# Changes to a minibinder against phosphoribosyltransferase

Phosphoribosyltransferase target sequence: MNWKIECDALFDPEWFTISQMIMEVSQPFREAHGVPRGGVKLGNLLKQYGTKKEEDPICIIDDVLTTGGSMIEYAETEFENENVIGWVVFARTQLPQWVDALFRMPYIDEEGRIVKMIGINS

Starting binder sequence: MLSEKEIEKLREEAIELVARVEEYEKKLRKKGKSARAVTFLKLPAAVYMFGALYGNPEEQSRAIRLFKFARKLLEEEEEKE

Computed backbone of the complex, before any changes:
Amino acid sequence: MNWKIECDALFDPEWFTISQMIMEVSQPFREAHGVPRGGVKLGNLLKQYGTKKEEDPICIIDDVLTTGGSMIEYAETEFENENVIGWVVFARTQLPQWVDALFRMPYIDEEGRIVKMIGINS
Amino acid sequence: MLSEKEIEKLREEAIELVARVEEYEKKLRKKGKSARAVTFLKLPAAVYMFGALYGNPEEQSRAIRLFKFARKLLEEEEEKE
Repeated sequence: MNWKIECDALFDPEWFTISQMIMEVSQPFREAHGVPRGGVKLGNLLKQYGTKKEEDPICIIDDVLTTGGSMIEYAETEFENENVIGWVVFARTQLPQWVDALFRMPYIDEEGRIVKMIGINS
Repeated sequence: MLSEKEIEKLREEAIELVARVEEYEKKLRKKGKSARAVTFLKLPAAVYMFGALYGNPEEQSRAIRLFKFARKLLEEEEEKE
């Protein structure tokens, strides 16, 4: 069984709930910035929680785990030499070491067995 | 690592959370209100139960924390009534 979650079907109440769940487990971050386009709505919701402290990292946000390429490029282009962390909502592949996922999905084979947890950084 | 008893208790709690969310969804719909803020809380019950069962110790701890947080969010929504 493949878990299929479409962020395009989410509206403001779901995004608000997602933002609250991230804040329950996230380390502090100085500023939140969403990767265009999928990360912008969640990034905007998280901006109010930025500490504005220089010792805290920049938080880079995307909604879905496209490959991590957009997040890496965004970090390198906009925040070169900054300490960064990242958040995505759903992990469908291995993430960069600095990126965490709110929902780590099991991959289930045809026999109904869990083969691995998706969204593990190592 | 969770014991077999702890795993079974978590499974029961996850089933109860889903049932509780579904009952509250019915209540909101009967009143003509949107249930979208609470419908999503069923996902933590299903997904994070898997993380608690099959994750490493850090993943297990996080999954349990988020499950309890989802229950708390549901309780807060219920209190708005």

All structures and outcomes described here were computed, and none was measured in an experiment.

## 1. E59T+F69Y

The first step, E59T+F69Y in binder helix 3, came out behind the starting design in the prediction. Neither sequence had a reliable docking position, so contacts could not explain the result. The starting design remained the template.

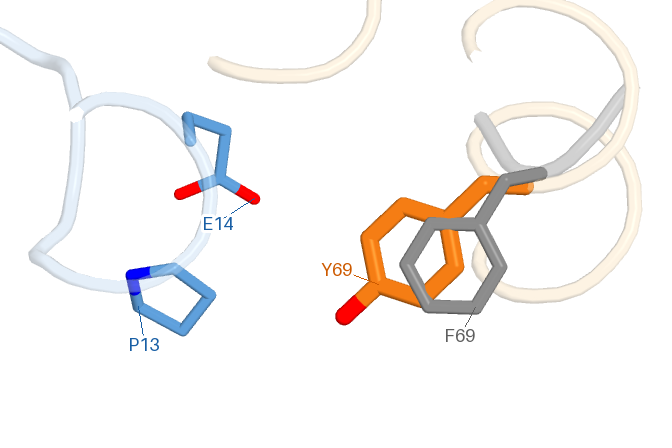
F69Y near target Pro13 and Glu14, with the old binder overlaid on the new pose, the old side chain gray, the new one orange and target residues blue. The close-ups each come from a single predicted structure, whose polar contacts are dashed; the text counts only contacts that most of the models share.

## 2. A37G

A37G in helix 2 was inferior by the score and was dropped. Glycine tends to loosen helices, but with the binder's placement still uncertain, no cause could be established.

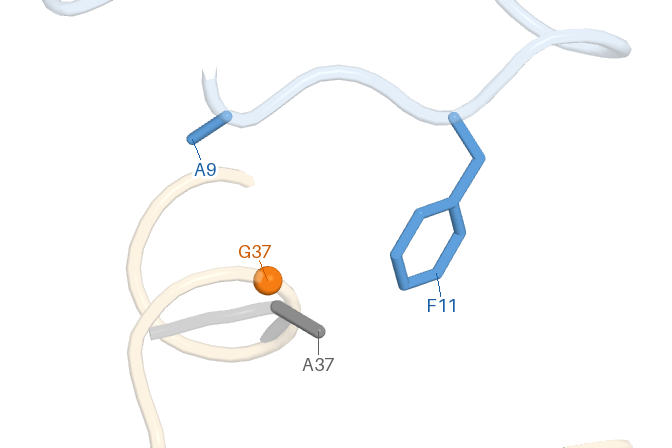
A37G near target Ala9 and Phe11, with the old binder overlaid on the new pose.

## 3. R62K

With R62K in helix 3, the modelled interaction got stronger. The binder now docked in a defined position, with its Lys62 forming a salt bridge to target Asp100. Both side chains are positive, so lysine's smaller tip may simply have fitted better. This variant became the template.

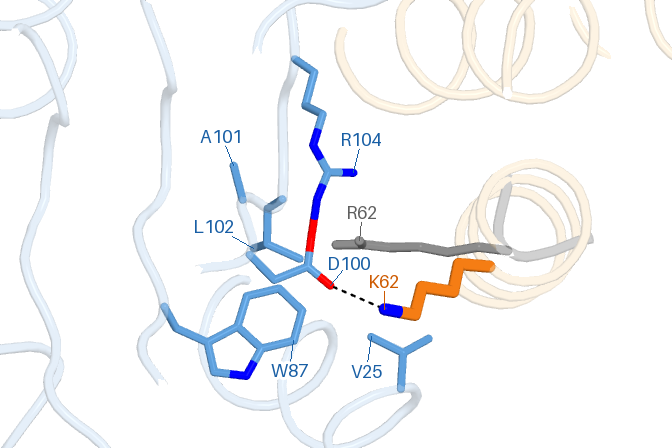
R62K with target Val25, Trp87, Asp100, Ala101, Leu102 and Arg104.

## 4. F40Y+F50H

F40Y+F50H, both in helix 2, was predicted to destabilize the complex severely. Binder Phe40 had rested against target Leu10, Glu14, Thr17, Ile18 and Phe103, and binder Phe50 against target Ile114 and Met117. The variant no longer docked reliably and was discarded. Polar groups may have been costly on these largely hydrophobic surfaces, though either change could have been responsible.

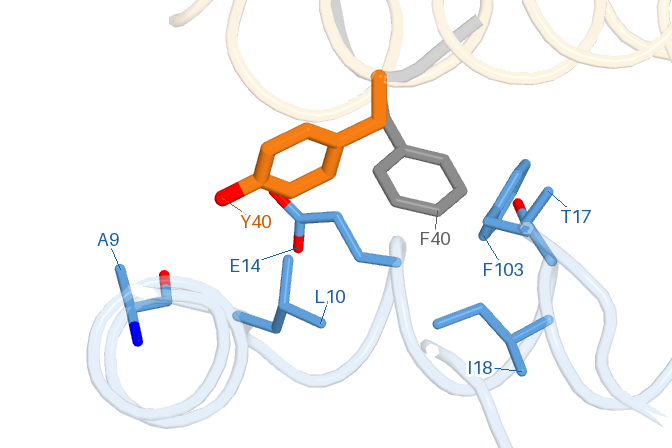
F40Y overlaid on the earlier pose, with target Leu10, Glu14, Thr17, Ile18 and Phe103.

## 5. A46E+A63Q

Predicted affinity was much higher with A46E+A63Q, and both changes were kept. Neither alanine had made a lasting contact. In helix 2, Glu46 reached target Met1, while in helix 3, Gln63 hydrogen-bonded to the backbone of target Leu102, which alanine's side chain cannot do. Binder Phe40 also gained target Met21 and binder Asn56 gained target Ile120, although binder Arg65 lost its salt bridge to target Glu24.

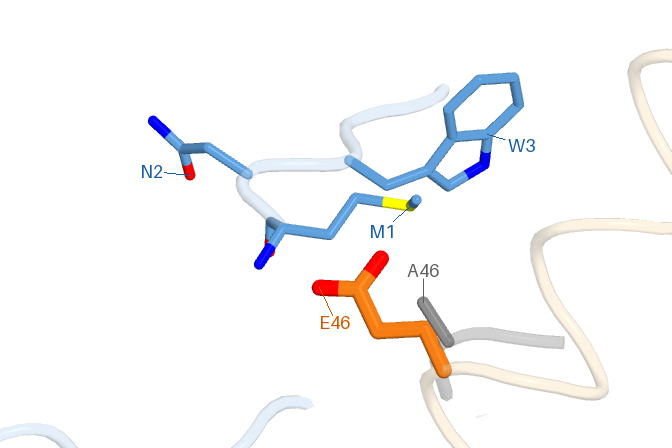
A46E with target Met1, Asn2 and Trp3.

## 6. V18I+F40I

V18I+F40I came out ahead in the prediction and became the template. Binder position 18, in helix 1, stayed clear of the target. Binder Phe40 had covered a broad patch including target Ile5, Leu10, Ile18, Met21 and Phe103, whereas Ile40 retained only Thr17. Binder Glu46 also left target Met1. These losses did not explain the gain.

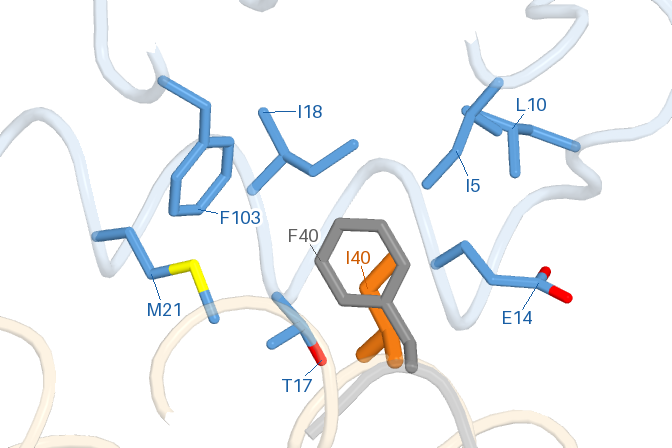
F40I with target Ile5, Leu10, Glu14, Thr17, Ile18, Met21 and Phe103.

## 7. A37K

A37K left predicted affinity essentially unchanged and was not adopted at this step. Like alanine, lysine only grazed target Pro13 and Thr17, suggesting a peripheral position with room for a long side chain.

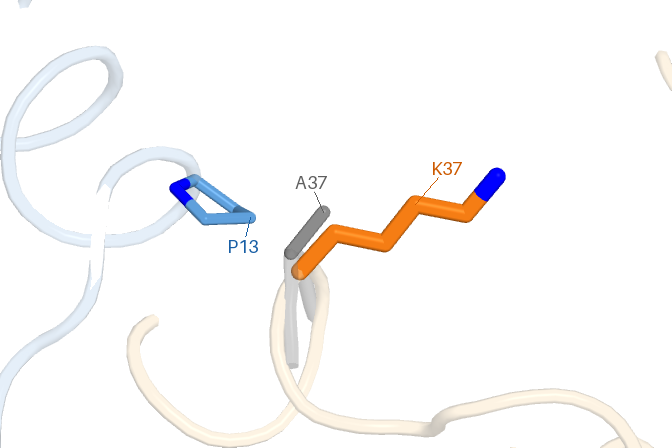
A37K beside target Pro13.

## 8. K62R+Q63A

The modelled interaction got much weaker with K62R+Q63A, so the template stood. Binder Arg62 preserved the salt bridge to target Asp100 and a hydrogen bond to the Ala101 backbone, but lost lysine's packing against Trp87. Binder Ala63 gave up the bond to target Leu102, and binder Asn56 left target Ile120. Both reversions plausibly contributed.

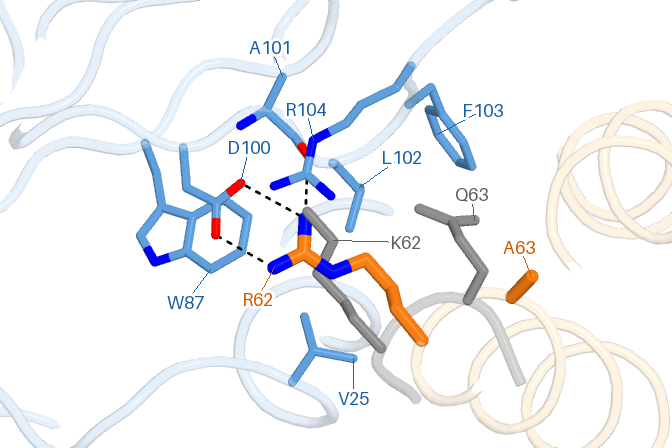
K62R+Q63A with target Val25, Trp87, Asp100, Ala101, Leu102 and Arg104.

## 9. E59R+K62M

E59R+K62M was inferior by the score and was set aside. Binder Met62 packed against target Val25, Trp87 and Leu102, but lost lysine's links to Asp100 and Ala101. Binder Arg59 took these over, at the price of putting a positive charge beside target Arg104, formerly the salt-bridge partner of binder Glu59. Packing on target Ile120 was also lost. The original arrangement seemed to suit this mixed-charge patch better.

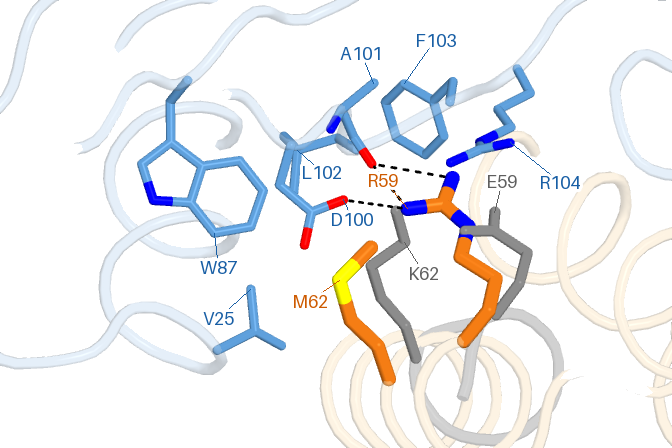
E59R+K62M with target Val25, Trp87, Asp100, Ala101, Leu102 and Arg104.

## 10. R36V+R65E

R36V+R65E lowered predicted affinity sharply and was rejected. In helix 2, Val36 still touched target Phe11 and Glu14, but lacked arginine's salt bridge to Glu14 and hydrogen bond to the Ala9 backbone. In helix 3, Glu65 kept target Val25 but lost the bond to the Glu24 backbone. Both changes removed positive charge near target glutamates, and the new acid may have added repulsion.

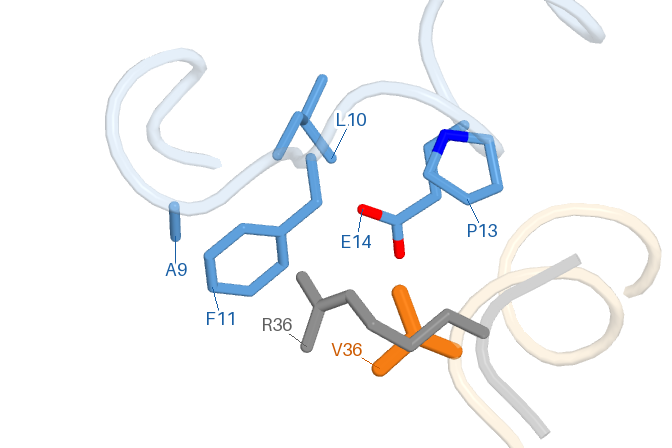
R36V with target Ala9, Phe11 and Glu14.

## 11. G55Q+L66A

G55Q+L66A fell far behind in the prediction and was not retained. Binder Gly55, in a loop, had brushed target Ile120, while Gln55 found no stable partner. In helix 3, Leu66 had nestled against target Met21, Val25 and Leu102, but alanine scarcely reached Val25. Lost hydrophobic packing was a likely cause, although replacing glycine may also have strained the loop. A new contact between binder Glu46 and target Trp3 did not compensate.

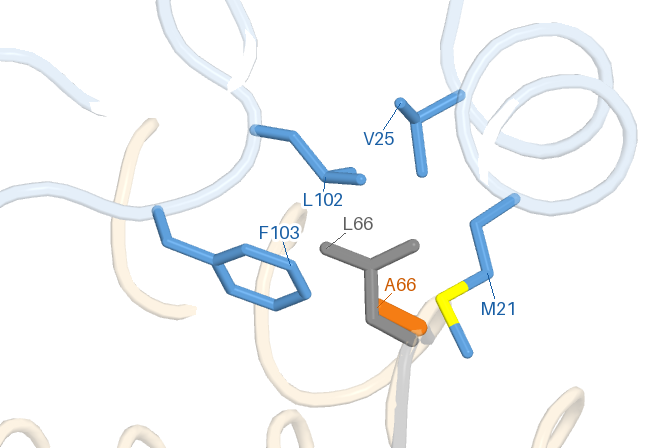
L66A with target Met21, Val25, Leu102 and Phe103.

## 12. A37K+V47S+G51A+E79K

A37K+V47S+G51A+E79K was predicted to stabilize the complex and became the template. In helix 2, Ser47 kept valine's contact with target Phe103 and added Trp3, while Ala51 packed against target Met117, which glycine had hardly reached. Binder Glu46 and Phe50 also met target Trp3, and Phe50 gained target Met105. Binder Lys37 remained peripheral, and position 79 in helix 3 stayed off the interface. A closer fit of helix 2 may have explained the gain, but no single change could be credited.

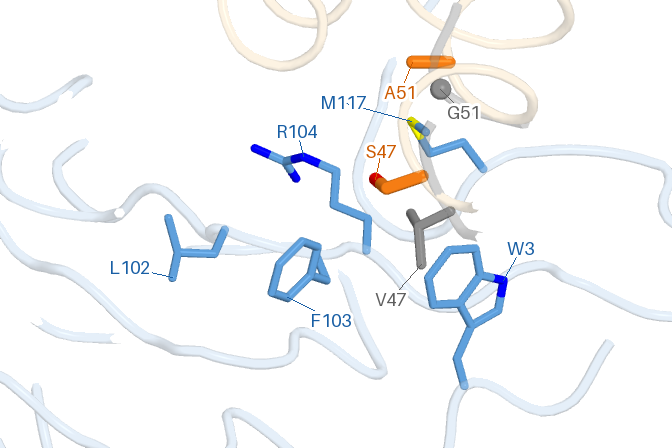
V47S+G51A with target Trp3, Leu102, Phe103, Arg104 and Met117.

## 13. F50I+R65Y

Under F50I+R65Y, the modelled interaction got weaker, and the template was retained. Binder Ile50 held target Pro106 and Met117 but lost phenylalanine's reach to Trp3, Met105 and Ile114. Binder Tyr65 only skimmed target Glu24 and Val25, without arginine's backbone hydrogen bond. Either loss could have mattered.

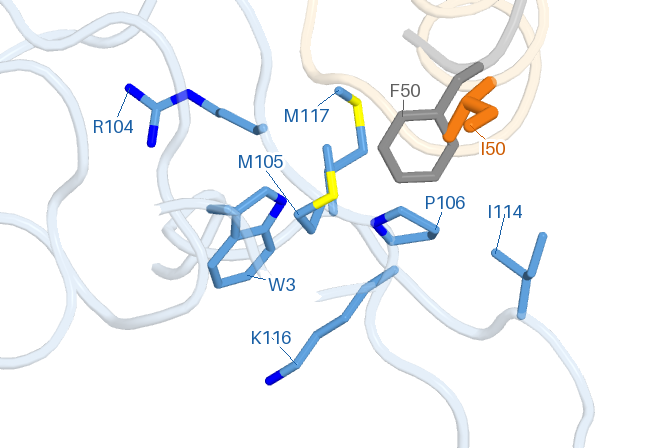
F50I with target Trp3, Met105, Pro106, Ile114 and Met117.

## 14. R36K

R36K was about level by the score and was not carried forward. Binder Lys36 still lay against target Phe11 and Glu14, without the Glu14 salt bridge or Ala9 hydrogen bond, and binder Glu46 left target Trp3. Those links therefore appeared dispensable, at least with a long, positive side chain at position 36.

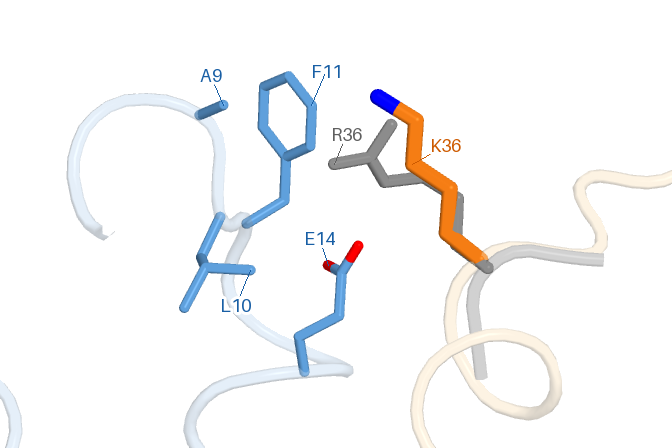
R36K with target Ala9, Leu10, Phe11 and Glu14.

## 15. Y54E

Predicted affinity was lower with Y54E, which was dropped. Binder Tyr54, in helix 2, had lain along target Ile114, Val115, Lys116 and Met117 and hydrogen-bonded to the Ile114 backbone. Glutamate touched only Ile120, and binder Phe50, Asn56 and Glu59 also lost packing. The smaller, charged side chain apparently could not replace the ring's broad surface.

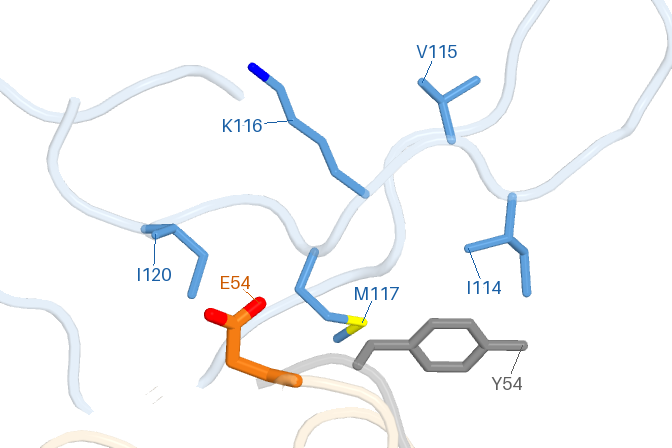
Y54E with target Ile114, Val115, Lys116, Met117 and Ile120.

## 16. F50L+L73A

F50L+L73A was superior by the score and became the template. Binder Leu50 lost target Met105 but kept Pro106, Met117, Trp3 and Ile114, the last two of which isoleucine had missed. In helix 3, Ala73 gave up a marginal contact with target Thr17, and binder Glu46 left target Trp3. Leucine evidently fitted the hydrophobic site, but the contacts did not account for the improvement.

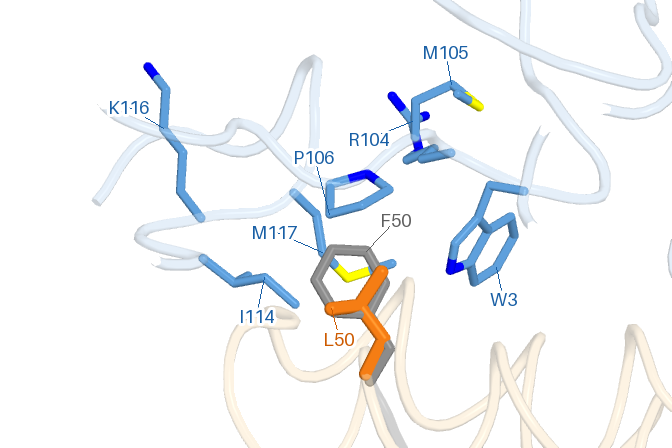
F50L with target Trp3, Met105, Pro106, Ile114 and Met117.

## 17. P44L+E46I

P44L+E46I in helix 2 was predicted to destabilize the complex markedly and was rejected. Binder Leu44 touched target Met21 and Phe103, as proline had, and Ile46 packed more closely on target Trp3. However, binder Arg36 lost its salt bridge to target Glu14, binder Ile40 left target Thr17, and binder Ser47 left target Phe103. The changes may have reshaped or shifted the helix.

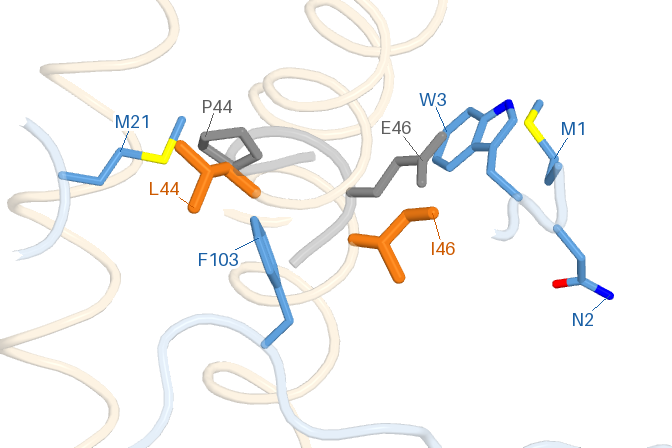
P44L+E46I with target Met1, Asn2, Trp3, Met21 and Phe103.

## Final design and what the target favors

The best design came from step 16, carrying V18I+A37K+F40I+A46E+V47S+F50L+G51A+R62K+A63Q+L73A+E79K. It docked with confidence and came out far ahead of the start in the prediction.

Final binder sequence: MLSEKEIEKLREEAIELIARVEEYEKKLRKKGKSARKVTILKLPAESYMLAALYGNPEEQSKQIRLFKFARKALEEEEKKE

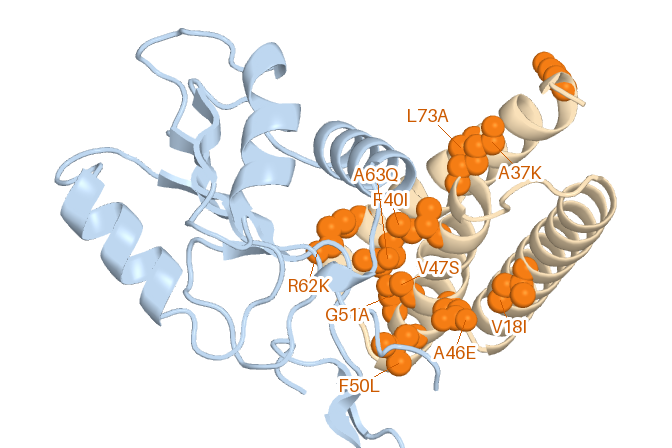
The final complex, with the target pale blue, the binder pale orange and side chains that differ from the start as orange spheres.

In binder helix 2, the predictions favored largely hydrophobic packing: Ile40 on target Thr17 and Ile18, Leu43 and Pro44 around target Phe103, and Leu50 between target Trp3, Pro106, Ile114 and Met117. Small residues suited binder positions 47 and 51, and a long, positive one suited position 36. Binder Tyr54 supplied both a ring and a backbone hydrogen bond at target Ile114.

In helix 3, they favored matched charges and hydrogen bonds: binder Lys62 to target Asp100, Glu59 to Arg104, and Gln63 and Arg65 to the backbones of Leu102 and Glu24, respectively. Binder Leu66 and Phe69 covered the surface around target Met21.

The clearest substitutions to avoid at the interface, each tested alone, were glutamate for binder Tyr54 and arginine in place of Lys62. Paired changes also argued against polar rings at binder positions 40 and 50, removing the positive charges at 36 and 65, shrinking Leu66, and placing bulky hydrophobic residues at 44 and 46, although their individual costs remained unresolved.